# Mutations in a minibinder against a LytTR family protein

Our target is a LytTR family DNA-binding domain-containing protein from Bacillota.

Here is its sequence: MSRFYTANKRLYCETTTGTCLVHSHLHTLMDQLPPHQFLRISSSEIVRIACVKNFTLTKWGSFQVNLTTGTTTYASRRYTQQIRKAAQL

And here is the minibinder we start from: NKERFSKRIRKKILELLNGKDITLKELIRELKKDGASKKEIRQVRKIAKTNPYVALFALKYKIQQAA

Structure prediction before any mutation:
């Protein structure tokens, strides 16, 4: 599985083979996931770090995150800033 | 600029982080095996101290931007 995201008030898990409904909430899920393997990148999305193929900082201050599944997604500006701060040390 | 990784170590870091679930402790152990300098290991630890939850993602970002 590569990411969890909310859409239409439901939580989904994306895998290489498809998308599954998850009967939980994003914050609860984040507390249960291994903290070094998953990262919340917005109010509505968690990504598996191992599945991040590459990423680019857009001129609007958000990361474009390309996953190994072919999906492109975006970190919010707030979460992007947290990541950039950690990397600039 | 002063805290850069060698090209060989950058490639090793990406190899270890891509497609694998790895802890920071395991990453550091593998880098030491591959001959990473004390300065390079210190830089990895410095990134991790800022926020352990974002550490590996931030490291991945830093390595890709250095290319």

Every structure and binding effect that follows comes from computation, not from measurement.

## Design 1: p.Phe57Leu

After p.Phe57Leu, the binder is predicted to hold the target more loosely than our baseline, the starting sequence. Phe57, on binder helix 4, sits against target Leu39, Ile49, Val52, Phe55 and Ile83, a hydrophobic patch. The leucine variant cannot be placed reliably, so we can only infer that the smaller side chain anchors this version of the binder less well. We keep phenylalanine.

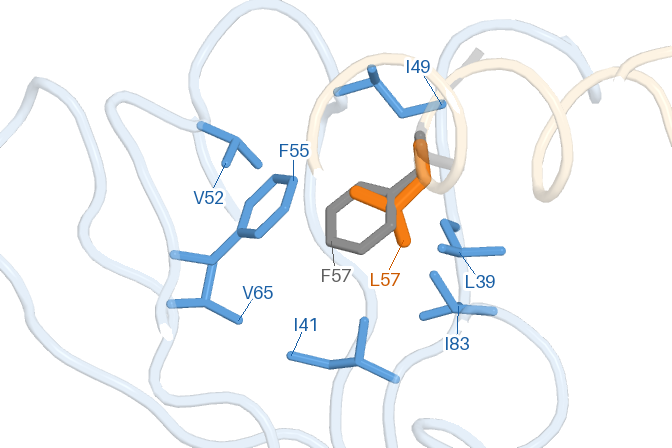
Here p.Phe57Leu is laid onto the baseline pose, with the old side chain gray, the new one orange, and target residues including Leu39, Phe55 and Ile83 blue. In every panel, a dashed line is a polar contact in that particular model; the description keeps to bonds found in a majority of the models.

## Design 2: p.Gln64Lys

Predicted affinity following p.Gln64Lys turns out lower. Further along helix 4, binder Gln64 hydrogen-bonds to the backbone of target Lys53 and Phe55 and rests against target Asn54. Lysine gives no dependable pose. An amide can both donate and accept hydrogen bonds, whereas lysine's amine only donates, which may be the difficulty. Glutamine stays.

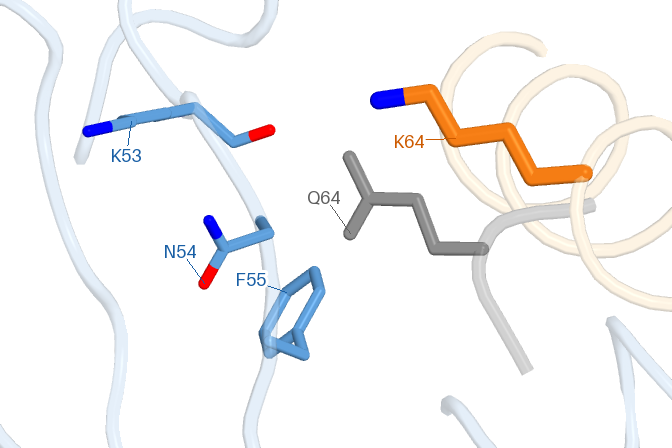
This is p.Gln64Lys beside target Lys53, Asn54 and Phe55.

## Design 3: p.Thr50Trp and p.Tyr61Ile

Against the baseline, p.Thr50Trp with p.Tyr61Ile likely loses on predicted binding. Binder Thr50, in helix 3, touches target Ala86 and Leu89, while binder Tyr61, in helix 4, lies against target Phe55, Phe63 and Ala87. This design adds a bulky ring in one place and removes a ring in another. Its pose is uncertain, we cannot divide the blame, and neither mutation goes forward.

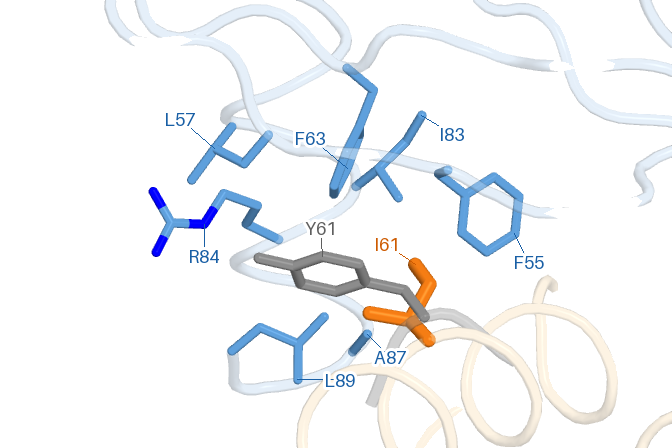
Here is p.Tyr61Ile near target Phe55, Phe63 and Ala87.

## Design 4: p.Leu17Val and p.Asp21Arg

Take p.Leu17Val with p.Asp21Arg, and the prediction is a loss in affinity. Binder Leu17, in helix 1, only grazes target Ile49 and Ala50. Asp21, in a binder loop, touches target Gln37 and forms a salt bridge with target Arg48. An arginine here would plausibly repel that partner, but with paired mutations and no trustworthy pose, that remains a suspicion. We drop both.

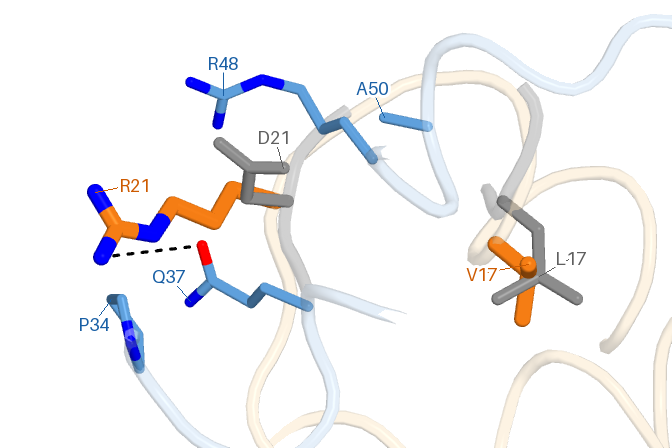
Mutations p.Asp21Arg and p.Leu17Val appear with target Gln37, Arg48 and Ala50.

## Design 5: p.Asp21Asn

Now, when it comes to p.Asp21Asn, predicted binding gets worse. Asparagine is nearly the shape of aspartate but has no charge to pair with target Arg48, and no convincing pose emerges. That suggests the negative charge itself matters, and the binder keeps Asp21.

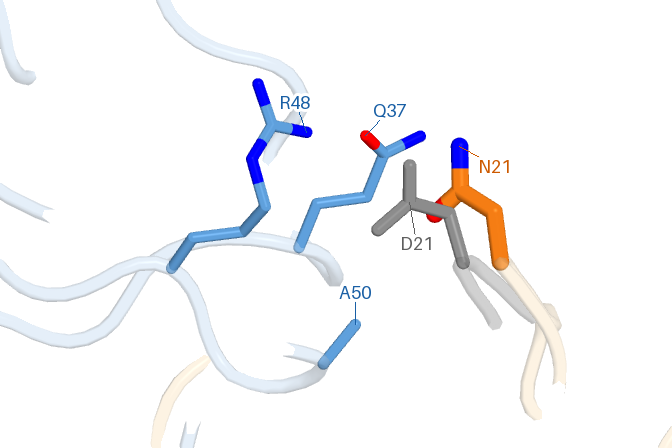
This is p.Asp21Asn with target Gln37, Arg48 and Ala50.

## Design 6: p.Thr50Lys

The p.Thr50Lys variant is predicted to be a stronger binder than the baseline. Where threonine meets target Ala86 and Leu89, the longer lysine lies against target Gln88. Its neighbors rearrange too. Binder Asn51 picks up target Ala86, and binder Val54 trades target Leu39 for Ala86 and Ala87. Meanwhile, binder Lys46 leaves target Leu89, and binder Phe57 leaves target Ile49. The gain may therefore reflect a wider reseating of the interface. This becomes our baseline.

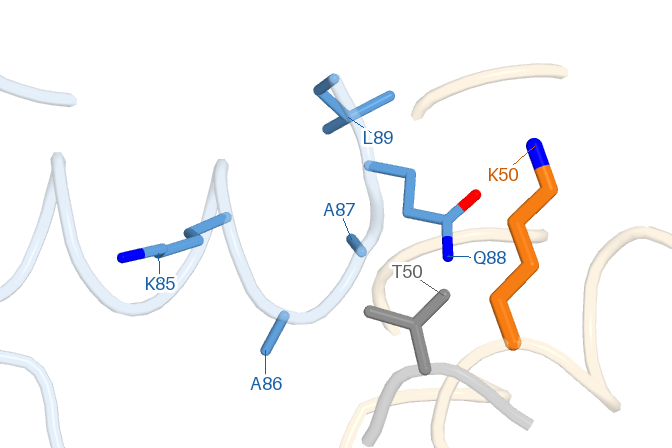
Here is p.Thr50Lys alongside target Lys85 through Leu89.

## Design 7: p.Val54Asn

After p.Val54Asn, the binder is expected to grip the target far more loosely than the baseline does. Binder Val54, in helix 4, now rests on target Ala86 and Ala87. Asparagine leaves the pose unresolved, presumably because a polar amide is costly to bury against methyl groups. Valine stays.

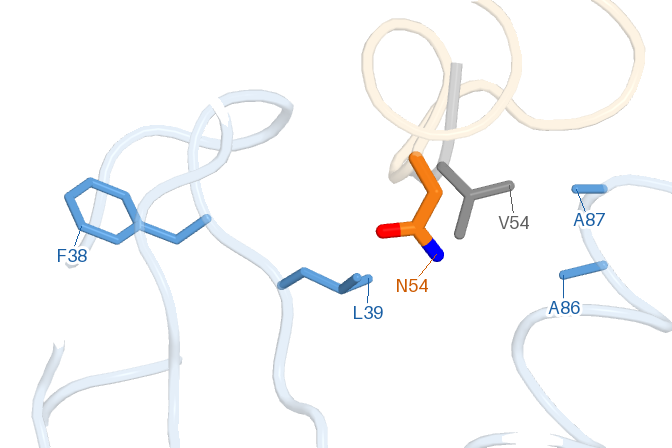
Mutation p.Val54Asn is shown with target Leu39, Ala86 and Ala87.

## Design 8: p.Ala58Met

Computed affinity following p.Ala58Met turns out far lower. Binder Ala58, a turn further along helix 4, just brushes target Ala87. But light contact need not mean spare room. Methionine yields no reliable complex, perhaps because its long side chain holds the helix off the surface. We keep alanine.

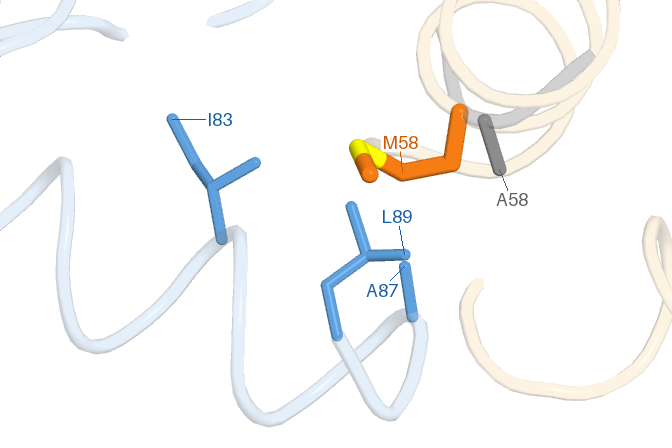
This is p.Ala58Met near target Ile83, Ala87 and Leu89.

## Design 9: p.Phe57Trp

Against the baseline, p.Phe57Trp is predicted to lose heavily on binding. Binder Phe57 is currently surrounded by target Leu39, Phe55, Phe63, Ile83, Ala87 and Leu89. With tryptophan we have no firm pose to inspect, but its larger ring system may overfill the site. The baseline stands.

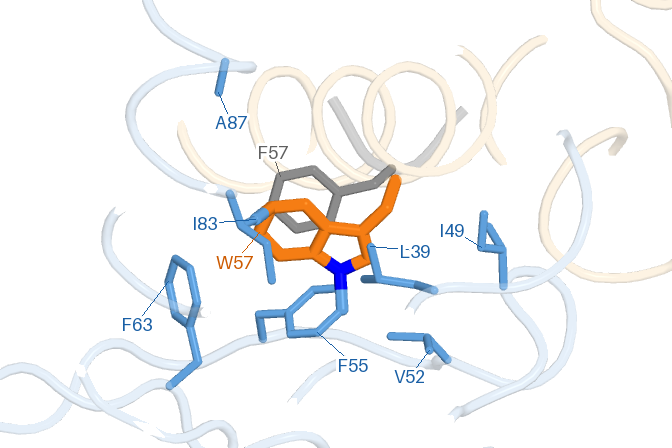
Here p.Phe57Trp appears among target residues including Leu39, Phe55, Phe63 and Ile83.

## Design 10: p.Phe57Leu with Lys50 in place

Put p.Phe57Leu into the present baseline, and the prediction is a large gain in affinity. Binder Leu57 keeps target Leu39, Phe55 and Ile83, adds Val52, and gives up Phe63, Ala87 and Leu89. The whole pose shifts. Binder Thr23 reaches target His36, binder Lys46 regains target Leu89, and binder Lys50 moves its packing from target Gln88 to Ala86. Binder Asn51 leaves target Ala86, and binder Pro52 loses a backbone hydrogen bond to target His36.

Remember that this same mutation loses in Design 1, where the only difference is threonine at binder position 50. With lysine there, leucine seems to let the helix settle more favorably. This is our new baseline.

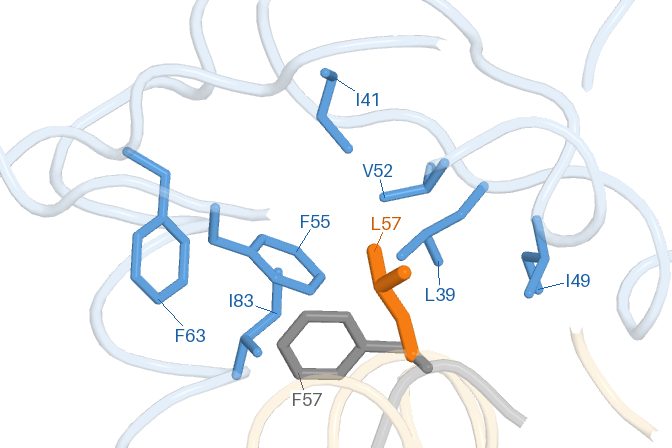
This is p.Phe57Leu with target Leu39, Val52, Phe55 and Ile83.

## Design 11: p.Gln43Ile and p.Leu57Ala

As for p.Gln43Ile with p.Leu57Ala, predicted binding stays about where it is. Binder position 43, in helix 3, touches target Leu89 with either side chain. Binder Ala57 retains target Leu39 and Phe55 but no longer reaches Val52 or Ile83. The mutations could each be neutral, or they could cancel. The baseline is unchanged.

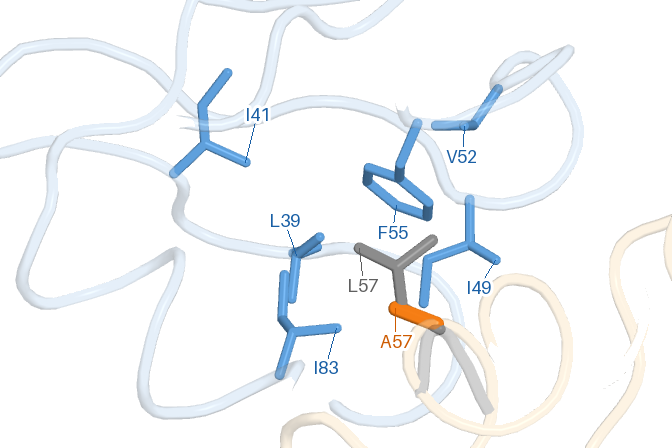
The p.Leu57Ala half of the pair appears with target Leu39, Val52, Phe55 and Ile83.

## Design 12: p.Leu57Ala

On its own, the p.Leu57Ala variant is much like the baseline in predicted binding. Alanine again touches only target Leu39 and Phe55. In this design and the previous one, binder Lys50 gains a hydrogen bond to the backbone of target Lys85, binder Thr23 leaves target His36, and binder Tyr53 lets go of target Leu39 and Arg40.

The new bond may offset the losses, though the contacts do not settle that. The comparison also suggests that p.Gln43Ile does little alongside alanine. We keep leucine.

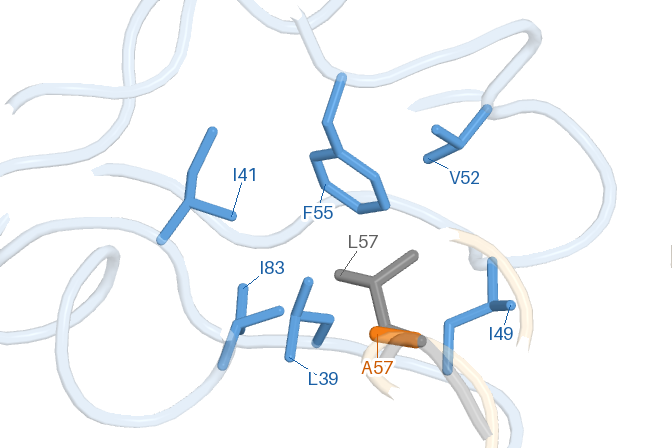
Here is p.Leu57Ala alone, near target Leu39, Val52, Phe55 and Ile83.

## Design 13: p.Asp21His

After p.Asp21His, the modelled hold on the target is far looser than the baseline's. Binder Asp21 still touches target Gln37 and pairs with Arg48, whereas the histidine variant has no well-defined placement. Histidine is bulkier and lacks the negative charge, so a lost salt bridge is again a reasonable reading. Aspartate stays.

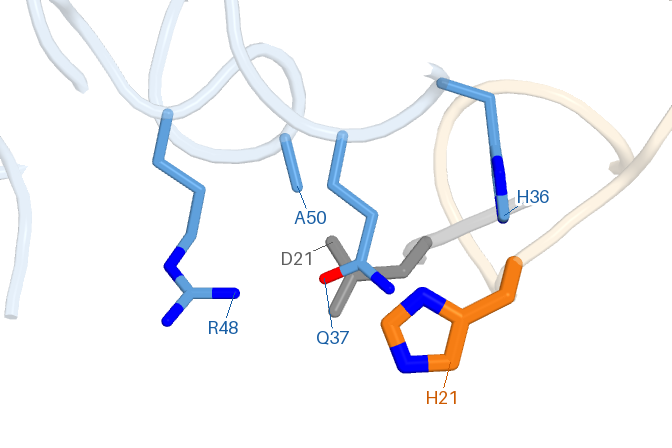
Mutation p.Asp21His is shown beside target His36, Gln37 and Arg48.

## Design 14: p.Thr23Gln

Predicted affinity following p.Thr23Gln comes out much lower. Thr23, in a binder loop, leans on target His36, while glutamine finds no lasting contact. Helix 4 is affected as well: binder Tyr53 loses its hydrogen bond to the backbone of target Arg40, and binder Lys60 and Lys62 stop packing against target Phe55 and Ala87, respectively. The short, branched threonine may help seat the whole binder, and we retain it.

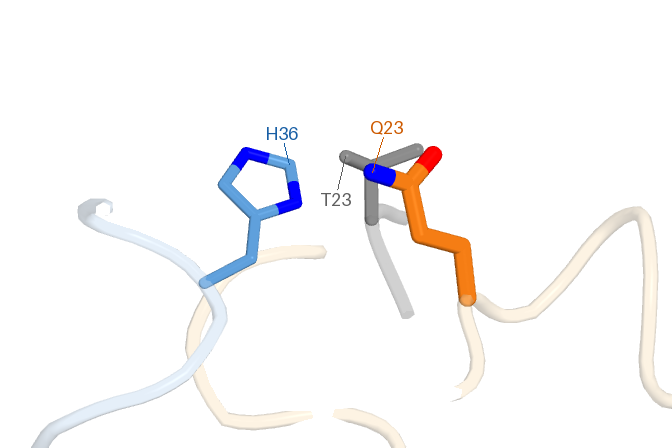
This is p.Thr23Gln with target His36.

## Design 15: p.Gln43Ile and p.Tyr53Glu

Against the baseline, p.Gln43Ile with p.Tyr53Glu likely wins on predicted binding. Binder Ile43 offers a hydrophobic side chain to the same partner, target Leu89. In helix 4, binder Tyr53 touches target Leu39 and Tyr79 and bonds to the Arg40 backbone; glutamate keeps only the Leu39 contact. Binder Lys50 gains a hydrogen bond to the backbone of target Lys85, while binder Tyr61 loses packing with target Ile83 and Ala87, and binder Lys62 with target Ala87.

These contacts do not readily explain a gain. The earlier neutrality of p.Gln43Ile hints at the glutamate, but that is in a different background, so the credit belongs to the pair. Both enter the baseline.

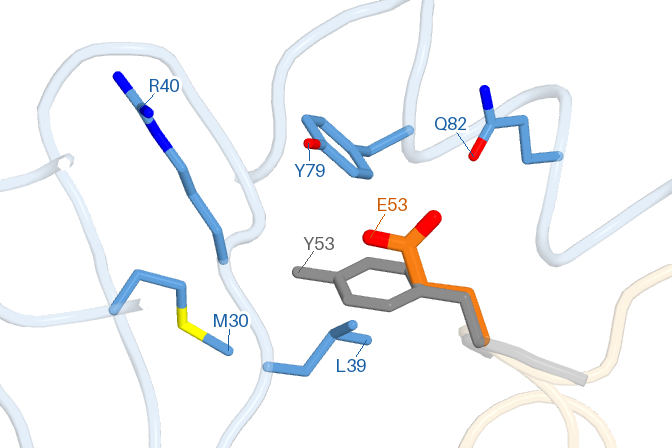
Here is p.Tyr53Glu near target Leu39, Arg40 and Tyr79.

## Design 16: p.Ile47Tyr and p.Lys60Val

Set p.Ile47Tyr with p.Lys60Val against the target, and we get a large loss in computed affinity. Binder Ile47, in helix 3, nestles against target Ala86 and Leu89. Binder Lys60, in helix 4, hydrogen-bonds to the backbone of target Ile49 and Val52 and lies along target Phe55. Valine's side chain cannot make those bonds, and tyrosine may crowd its site. There is no credible pose, and either could be responsible, so neither is kept.

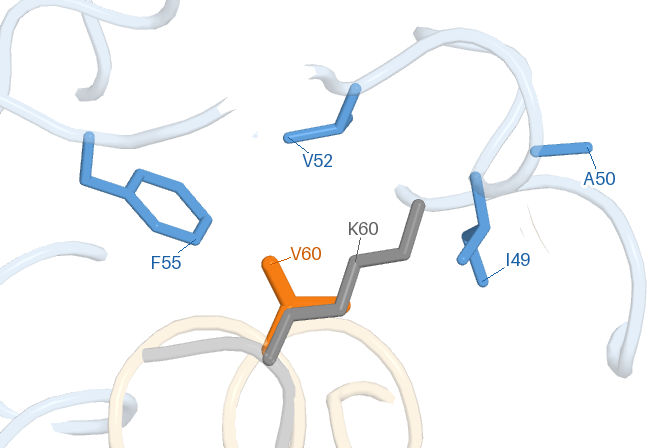
Mutation p.Lys60Val appears with target Ile49, Val52 and Phe55.

## Design 17: p.Lys50Gly

Now, with p.Lys50Gly, predicted binding gets worse. Binder Lys50 hydrogen-bonds to the backbone of target Lys85 and Gln88 and rests on target Ala86. Glycine merely skims target Leu89. Binder Ile43 also loses target Leu89, and binder Ile47 loses target Ala86, suggesting that lysine tethers helix 3 to this end of the target. Lysine stays.

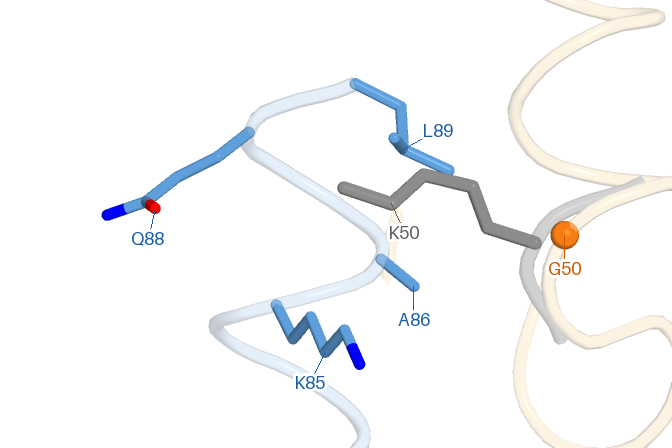
This is p.Lys50Gly beside target Lys85, Ala86, Gln88 and Leu89.

## Design 18: p.Gly19Asn

The p.Gly19Asn variant is predicted to bind about as well as the baseline. This binder loop position hydrogen-bonds to target Ala50, backbone to backbone, and asparagine preserves the bond, which probably explains the tie. Binder Lys62 gains a contact with target Leu89 without evident benefit. We keep glycine.

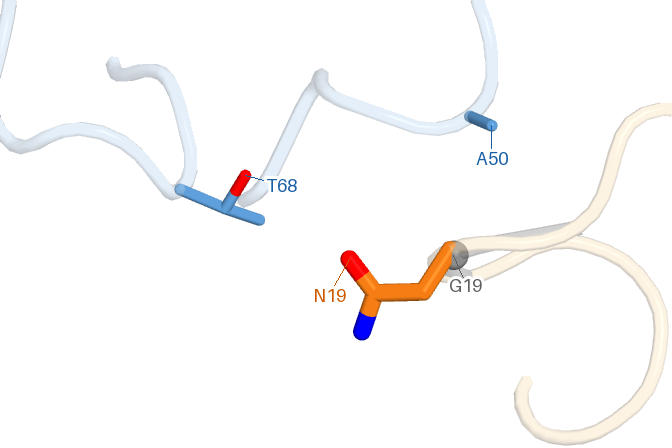
Here is p.Gly19Asn with target Ala50 and Thr68.

## Together: p.Gln43Ile, p.Thr50Lys, p.Tyr53Glu and p.Phe57Leu

Our best overall is Design 15, which carries these four mutations. It is predicted to bind far better than the starting sequence, and its interface is modelled with confidence.

Here is its sequence: NKERFSKRIRKKILELLNGKDITLKELIRELKKDGASKKEIRIVRKIAKKNPEVALLALKYKIQQAA

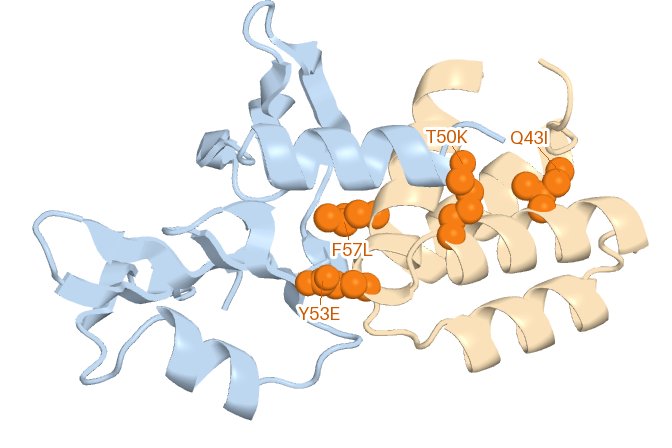
The whole complex shows the target in pale blue and the binder in pale orange, with side chains that differ from the start as orange spheres.

So what does this target want from a binder? The predictions favor a hydrophobic face on helix 4, with binder Val54, Leu56, Leu57, Ala58 and Tyr61 covering the patch around target Leu39, Ile49, Phe55 and Ile83. They favor a nonpolar residue at binder position 54 and a small one at 58. At 57, leucine beats phenylalanine once Lys50 is present, and alanine does about as well as leucine.

Around that core, they favor Asp21 on the binder opposite target Arg48, and a compact Thr23 opposite target His36. Binder Lys50, Lys60 and Gln64 supply long side chains that hydrogen-bond to the target backbone, although Lys60, like Tyr61, is never changed alone. Binder Ile43 and Ile47 cover target Leu89, and binder Glu53 is favored in company with Ile43.

The predictions argue against removing the binder's charge at 21, and against glutamine at 23, glycine at 50, asparagine at 54, tryptophan at 57, methionine at 58 and lysine at 64.